# Shaping a helical minibinder against a Streptomyces polyketide cyclase

The target was a polyketide cyclase from Streptomyces, possibly represented here by a single domain. Its binding site combined a helix, short stretches of strand and several loops. The structures and the changes in binding described below all came from computation, not from experiment.

Target sequence: MASTEASELLALMERFAAAWNRHDIDALMSCMHPDGIYEASTGAGRDGERFSGESAVRDGYQSLLDRMPDAQWHDARHFVAGDRGVTEWTFTATKPNGARIETDGCDLLTFREGLIVRKSSLRKIRPDQPAD

Starting minibinder, 77 residues: MLTEEEKVKLRKKVRKLFKELMEIIPDAPGAQKFANMLADIYEKAPYAVTREDYEEVIRLAEELIRDVKKALKKKNQ

This is the structural model for those sequences.
């Protein structure tokens, strides 16, 4: 377990990132611990909009994918240290009015039992970009 | 204070309304104006905390649906 855990967590993070880019909600949830927490990059709280537990986390991920159906996370780079990880990416999406989001960000991850128990996402604050 | 289950229910209602708007706006006269209004509502939704916040988002989305459908009705006459 301990000697191979970093490589297994990196594989999990790669699987998770790929699932986001495919908009595959079932694959995303397969990476999440049942007690998982999702903290979105937007929302009223200091930790963003927070979703706790399997049903709420699924709801939060689905809401994001529905709002931005062309969302993509480019150039993912993964780092693991013990039970913590970071995935850096560049996020792109098109808003309903055609305006573009293009900005760097990251996922702060905590792992438990080989699964993601916390995904806390951060993005740079950047004005919307012109429509393509 | 809303429970997680109550938030899930309210968010599902919001998502359903947004999905309908995404489907009908492209065909309406004045589609860009309606798309801008939808984008404004999208910006508000993640910040909903109280029942009243969610109900305001729902009200805005329902009002927009009525306006888009009204515009579509004129197009089809």
């Amino acid at each position: 377990m301990a000697s191979t855990e970093a490589s297994e967590l990196l594989a999990l993070m790669e699987r998770f990132a790929a699932a986001w880019n495919r908009h595959d909600i079932d694959a995303l949830m397969s990476c999440m611990h049942p007690d998982g927490i999702y903290e979105a990059s937007t929302g009223a709280g200091r930790d963003g909009e927070r979703f706790s537990g399997e049903s709420a986390v699924r709801d939060g991920y689905q809401s994001l994918l529905d709002r931005m159906p062309d969302a993509q996370w480019h150039d993912a780079r993964h780092f693991v240290a013990g039970d913590r990880g970071v995935t850096e990416w560049t996020f792109t999406a098109t808003k309903p009015n055609g305006a573009r989001i293009e900005t760097d960000g990251c996922d702060l991850l905590t792992f438990r039992e080989g699964l993601i128990v916390r995904k806390s996402s951060l993005r740079k604050i950047r004005p919307d970009q012109p429509a393509d | 204070m809303l429970t997680e289950e109550e938030k899930v229910k309210l968010r599902k209602k919001v998502r359903k309304l947004f999905k309908e708007l995404m489907e009908i706006i492209p065909d309406a006269p004045g589609a860009q104006k309606f798309a801008n209004m939808l984008a404004d509502i999208y910006e508000k939704a993640p910040y909903a905390v109280t029942r009243e916040d969610y109900e305001e988002v729902i009200r805005l989305a329902e009002e927009l649906i009525r306006d888009v459908k009204k515009a579509l009705k004129k197009k089809n006459q």

In the starting model, the binder's first helix lay against target Glu49, Phe51 and the helical stretch from Ala56 to Asp66. Its second helix met target Arg67, the segment from Lys95 to Asn97, and the loop at Gly43 and Ala44. Each variant was made from, and compared with, the best design so far, called the incumbent.

## The first helix and its surroundings

The first variant, K69R, altered a lysine in the binder's third helix that had no persistent contact with the target. Predicted binding was essentially unchanged, and the starting design remained the incumbent. The arginine also made no lasting contact, as might be expected of a like-for-like exchange away from the site.

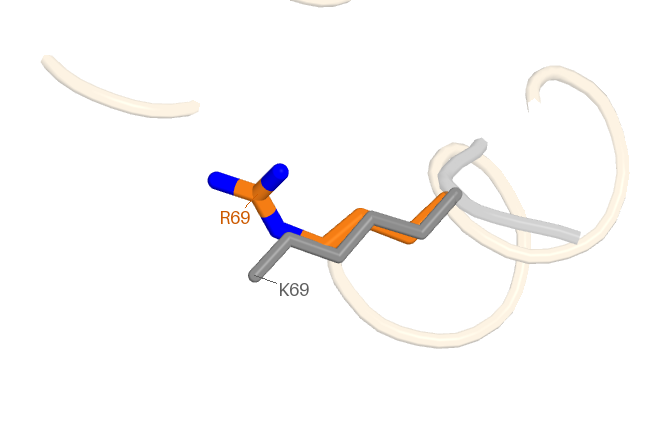
K69R is shown with the old side chain in gray and the new in orange; target residues, blue in the close-ups, are too distant to appear here. Throughout, dashed lines are the polar contacts of just the one model drawn; only those that persist from model to model count as bonds in the text.

E4K reversed a charge near the start of the first helix, where binder Glu4 only grazed target Arg50, Phe51, Ser52 and Ala56. It was predicted to weaken binding and was dropped. The variant could not be placed reliably on the target, so no new contacts could account for the result.

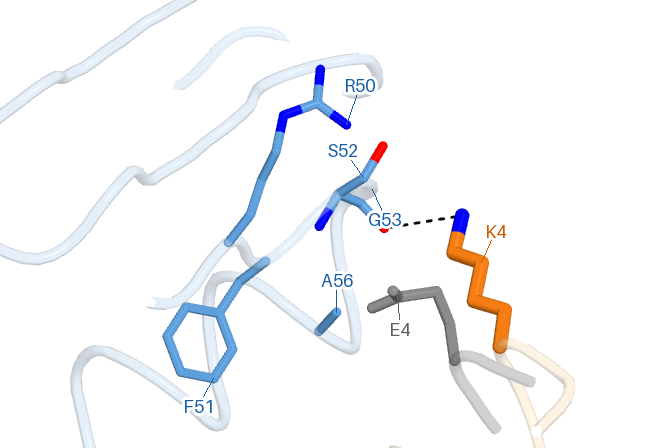
E4K is shown beside target Arg50, Phe51, Ser52 and Ala56.

R11I/A39M/P46E changed both contacting helices. Binder Arg11 had formed a salt bridge with target Glu49 and packed against Phe51 and Asp59. Binder Ala39 had rested on target Asn97, and binder Pro46 had brushed the loop around target Thr42. The combination weakened predicted binding and was set aside. Ile11 made no stable contact, Met39 lay across target Lys95, Pro96 and Asn97, and Glu46 remained peripheral. Binder Glu43 also lost its salt bridge to target Lys95. The missing charge pairs may have outweighed the added packing, although no single substitution could be blamed.

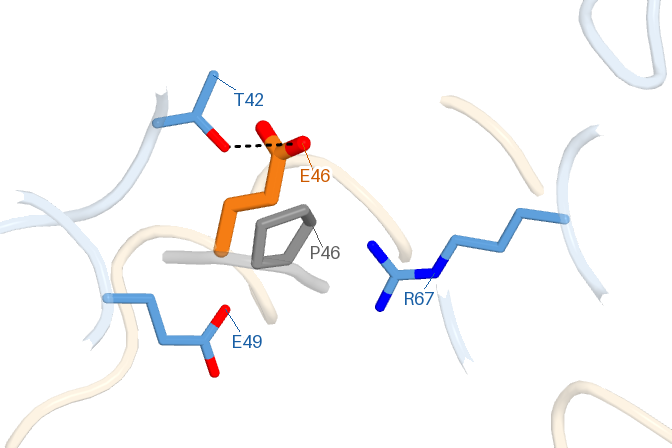
P46E is shown with target Thr42, Glu49 and Arg67.

E4L replaced the same lightly touching glutamate at binder position 4 with a hydrophobic residue. Weaker binding was predicted, so the incumbent stayed. Leu4 only skimmed target Ser52 and Ala56, and binder Val8 no longer packed on Ala56. This edge of the site apparently offered leucine little to bury itself against.

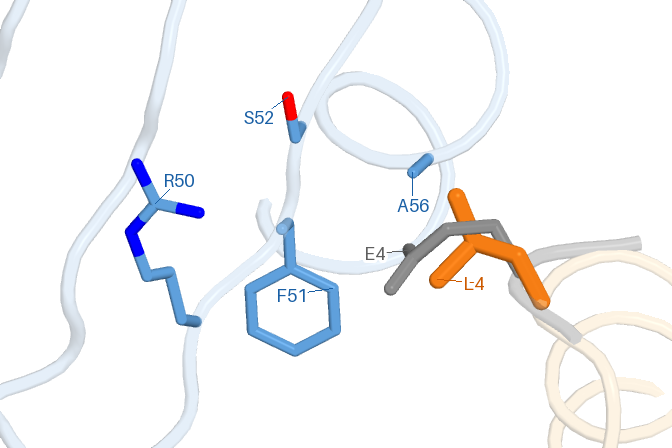
E4L is shown near target Arg50, Phe51, Ser52 and Ala56.

F18L reduced the size of a hydrophobic side chain in the first helix, where binder Phe18 had no sustained contact with the target. The substitution was predicted to strengthen binding greatly, and this variant became the incumbent. Leu18 did not engage the target either, but nearby contacts shifted. Binder Arg11 gained packing on target Glu49 and a hydrogen bond to the backbone of Arg50, while binder Lys12 took over from it against target Asp59. Binder Val8 lost its packing on target Ala56, and binder Arg15 its hydrogen bond to target Ser63. The smaller side chain may have let the helix settle differently, though these contacts did not fully explain so large an effect.

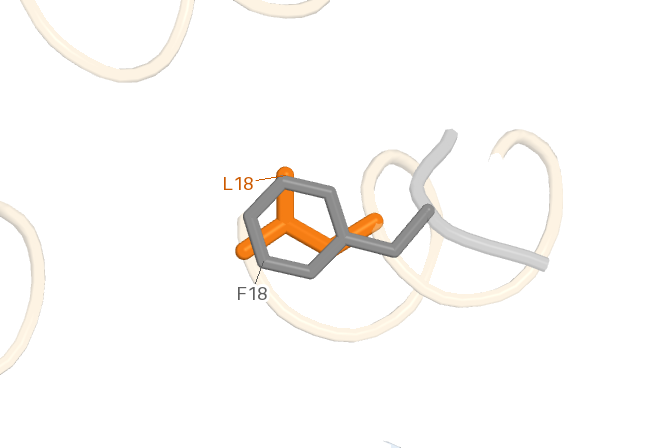
F18L is shown with no target residue near enough to be drawn.

## Charged side chains across the interface

In R15Q/E43R/P46Q, the replaced residues all touched the target. Binder Arg15 had formed salt bridges with target Asp59 and Asp66 and packed on Gln62 and Ser63. Binder Glu43 had paired with target Lys95, while lying near the like-charged Asp128, and binder Pro46 had packed on target Thr42. Predicted binding fell sharply, and the variant was discarded. No reliable bound arrangement emerged. Removing a positive charge from an acidic patch while adding one beside a lysine was a plausible cause, but the substitutions were not tested separately.

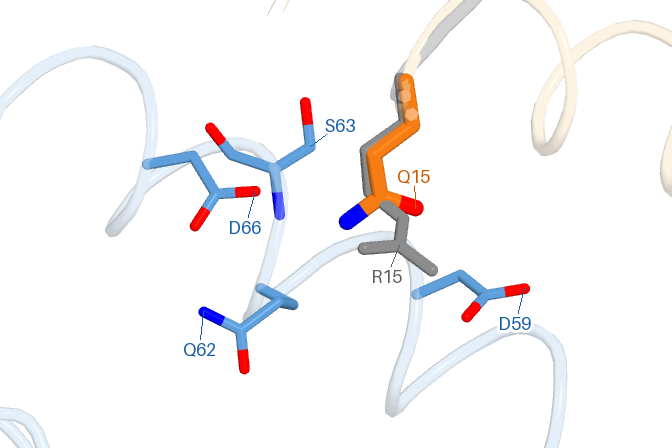
R15Q is shown with target Asp59, Gln62, Ser63 and Asp66, the variant having been laid onto the earlier design's pose.

A39E put an acidic residue in the second helix, where binder Ala39 had packed only on target Asn97. It was predicted to strengthen binding and joined F18L in the incumbent. Glu39 formed salt bridges with target Arg67 and Lys95 and packed against Lys95 and Asn97, while binder Arg15 gained packing on target Asp59. Glutamate probably suited this position because it supplied both the reach and the charge to meet a basic patch that alanine could not engage.

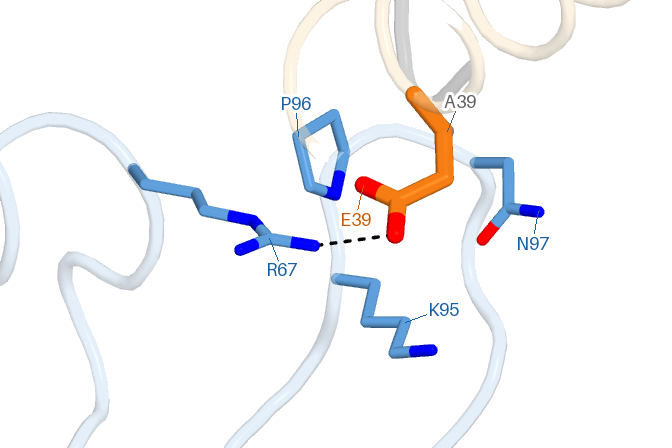
A39E is shown among target Arg67, Lys95, Pro96 and Asn97.

One helical turn along, E43D shortened the binder glutamate that paired with target Lys95. The prediction showed no appreciable change in binding, and Glu43 was retained. Asp43 paired with target Arg67 instead, and binder Arg15 lost its packing on target Asp59. With neighboring basic partners available, the charge at position 43 seemed to matter more than side-chain length.

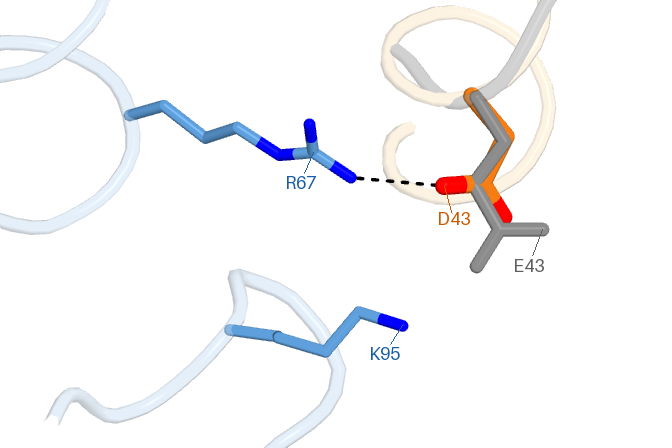
E43D is shown with target Arg67 and Lys95.

K69R was then tried in the updated design, in which binder Lys69 still lay clear of the target. Binding was again predicted to stay about the same, and the lysine was kept. Arg69 found no partner. Binder Arg15 lost its packing on target Asp59 and binder Lys19 its salt bridge to target Asp66, evidently at little cost.

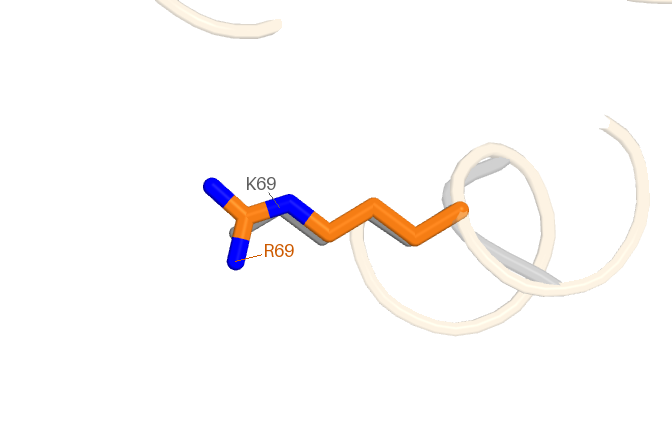
K69R is shown in the updated binder, with no target residue close enough to draw.

R11A truncated the binder arginine that paired with target Glu49, packed on Glu49 and Phe51, and hydrogen-bonded to the backbone of Arg50. This was predicted to weaken binding, and Arg11 stayed. Ala11 had no lasting contact. Binder Lys12 lost its hydrogen bond to target Ser55, and both it and binder Arg15 lost packing on target Asp59. A new backbone hydrogen bond between binder Pro46 and target Ala44 did not compensate. As the earlier isoleucine had hinted, the position appeared to need a long, positively charged side chain.

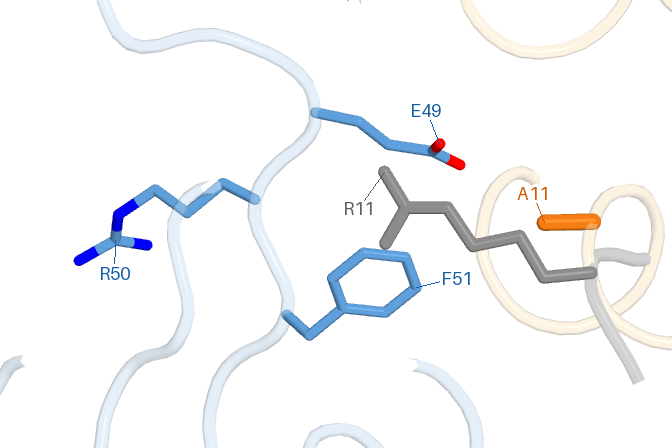
R11A is shown opposite target Glu49, Arg50 and Phe51.

## The second helix and the target's loops

Y47D replaced the binder tyrosine that lay against target Gly43 and Ala44. A large loss of binding was predicted, and the substitution was rejected. The modelling gave no dependable complex. A glycine and an alanine leave the loop backbone exposed, a surface that a flat ring can probably cover much better than a short, charged side chain.

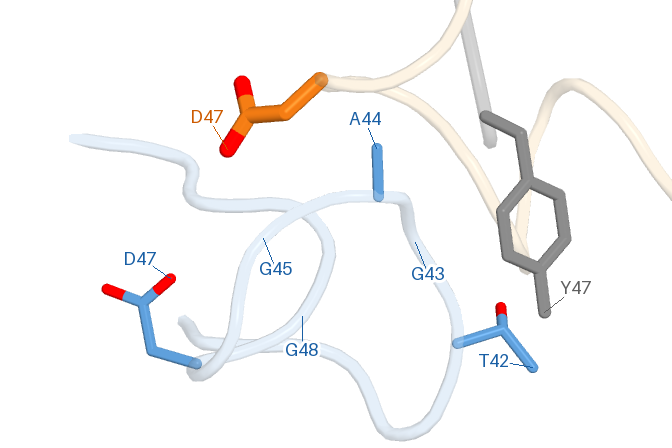
Y47D is shown by target Thr42, Gly43 and Ala44, with the variant superimposed on the earlier design's pose.

Q32N/E39Y/Y42R reworked the middle of the interface. Binder Gln32 had hydrogen-bonded to the backbone of target Asn97, binder Glu39 had paired with target Arg67 and Lys95, and binder Tyr42 had packed on target Arg67 and Pro96. Together the substitutions were predicted to weaken binding severely, and none was kept. The variant's position on the target was uncertain. Losing an acid and adding an arginine beside the basic patch may have been unfavorable, but the individual effects remained unknown.

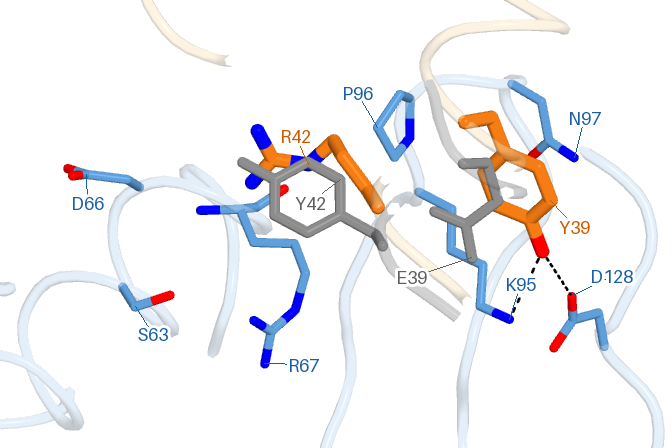
E39Y and Y42R are shown with target residues including Asp66, Arg67, Lys95, Pro96 and Asn97.

A35Q lengthened a binder alanine that only lightly touched target Pro96 and Asn97. The variant was predicted to bind more weakly and was not adopted. Gln35 did pack on target Pro96, so the contacts gave no clear explanation. The larger polar group may have been partly buried without finding a hydrogen-bonding partner.

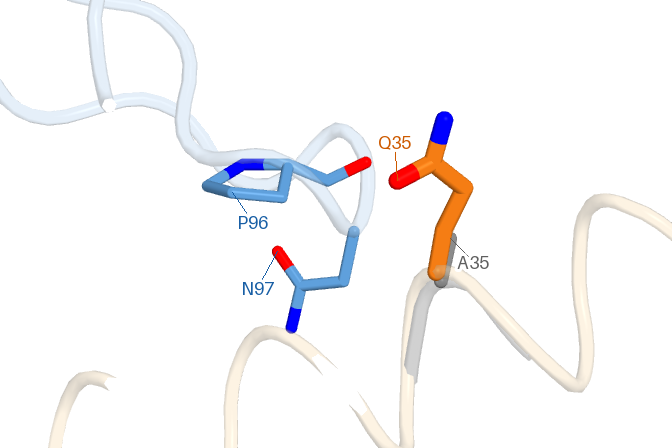
A35Q is shown next to target Pro96 and Asn97.

L38W enlarged the binder leucine that packed on target Pro96. It greatly weakened predicted binding, and Leu38 was retained. Trp38 reached target Arg67 as well as Pro96. Binder Met22 gained contact with target Asp66, and binder Ala35 and Asn36 with target Asn97. Farther away, however, binder Arg11 lost its packing on target Phe51, and binder Lys12 its packing on Asp59 and its hydrogen bond to Ser55. The bulky ring may have tilted the binder, improving local contact at the expense of the first helix.

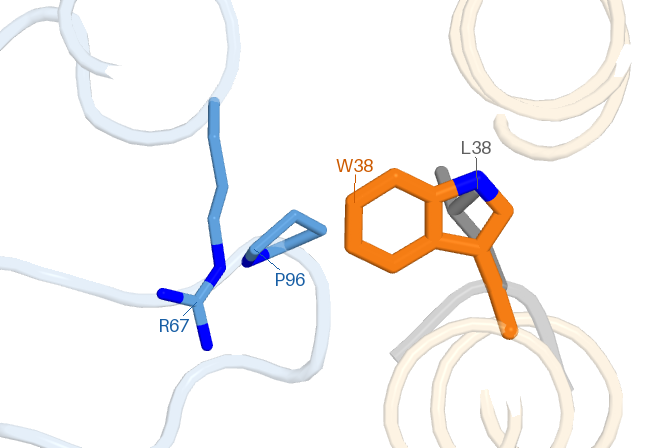
L38W is shown against target Arg67 and Pro96.

## The edges of the interface

E4K/V8D/G30N combined substitutions at the margins. In the incumbent, binder Glu4 and the loop residue Gly30 had no persistent target contacts, and binder Val8 only grazed target Ala56. The combination was predicted to strengthen binding and became the new incumbent. Lys4 packed on target Ser52 and hydrogen-bonded to its backbone. Asp8 still only brushed target Ala56, Asn30 made no stable contact, and binder Lys12 lost its hydrogen bond to target Ser55.

Lys4 could not simply be credited, because E4K alone had weakened predicted binding in the starting design. Its effect may have depended on Asp8, which lay one turn away and could balance its charge, on Asn30, or on the substitutions already adopted.

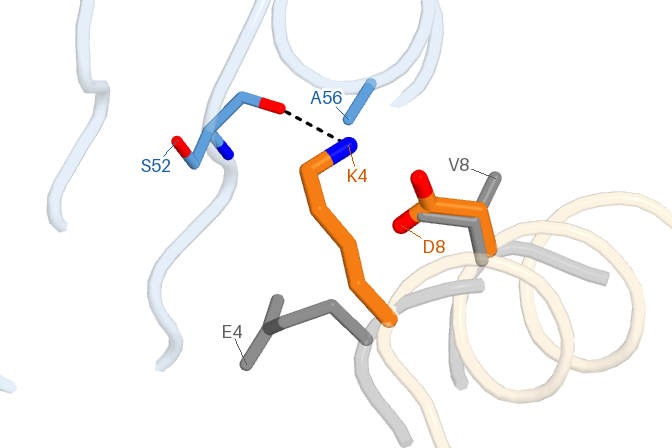
E4K and V8D are shown with target Ser52 and Ala56.

D8E/K19H/Q32L changed binder Asp8, lightly touching target Ala56; binder Lys19, packed on target Asp66; and binder Gln32, hydrogen-bonded to the backbone of target Asn97. Predicted binding weakened, leaving the incumbent in place. Glu8 packed on target Ala56 and His19 still met Asp66, but Leu32 only grazed Asn97. Binder Ala35 and Asn36 gained contacts with target Asn97, while binder Lys12 lost its packing on target Asp59. The loss of the glutamine's hydrogen bond or of the lysine's charge may have contributed, though neither was isolated.

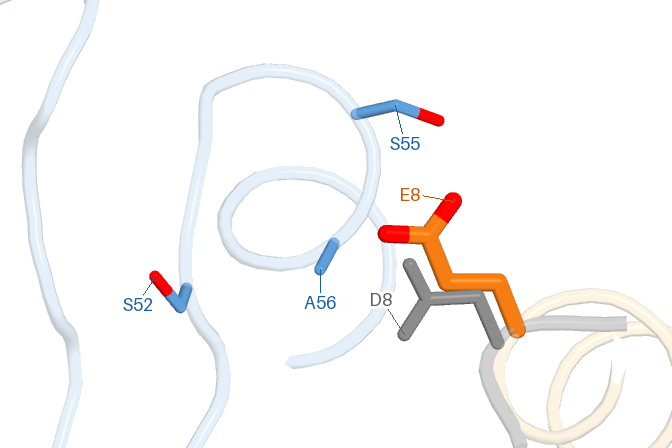
D8E is shown near target Ser52, Ser55 and Ala56.

Y47A removed the ring of binder Tyr47 from target Gly43 and Ala44 without introducing a charge. It was predicted to weaken binding, and the tyrosine was kept. Ala47 made only faint contact with target Ala44, and binder Pro46 no longer packed on target Thr42. Taken with the larger predicted loss for Y47D, this suggested that the ring helped seat this end of the helix and that an acidic replacement carried a further penalty.

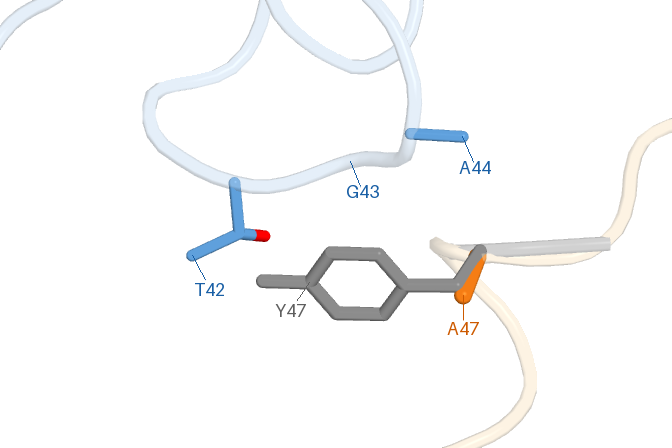
Y47A is shown beside target Thr42, Gly43 and Ala44.

## What the target wanted from a binder

The best design overall carried E4K/V8D/F18L/G30N/A39E. It was predicted to bind far more strongly than the starting design, and its interface was modelled with confidence.

Final sequence: MLTKEEKDKLRKKVRKLLKELMEIIPDAPNAQKFANMLEDIYEKAPYAVTREDYEEVIRLAEELIRDVKKALKKKNQ

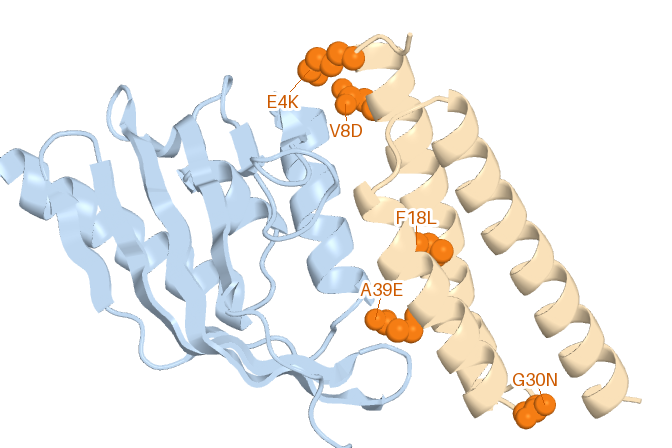
The final complex is shown with the target in pale blue, the binder in pale orange and the side chains that differ from the start as orange spheres.

The predictions favored a binder that matched the site's oppositely charged regions. On the first helix, this meant long basic side chains: Arg11 against target Glu49, Phe51 and the Arg50 backbone, and Lys12 and Arg15 against the acidic patch of target Asp59 and Asp66. On the second helix, it meant acids facing target Arg67 and Lys95, with glutamate at binder position 39 and either glutamate or aspartate at 43.

Around these charges, the predictions favored a close fit. Binder Met22, Leu38 and Tyr42 gathered around target Pro96, binder Gln32 hydrogen-bonded to the backbone of target Asn97, and binder Tyr47 covered target Gly43 and Ala44. Leucine was strongly preferred to phenylalanine at binder position 18, despite lying outside the contact surface, whereas lysine and arginine were interchangeable at 69. Lysine at position 4 was favored only in the later design, together with Asp8 and Asn30.

The predictions argued against truncating binder Arg11 or Tyr47, placing leucine at position 4, or enlarging positions 35 and 38 to glutamine and tryptophan, even where that added contacts. Combinations that stripped the matching charges from either helix were also disfavored.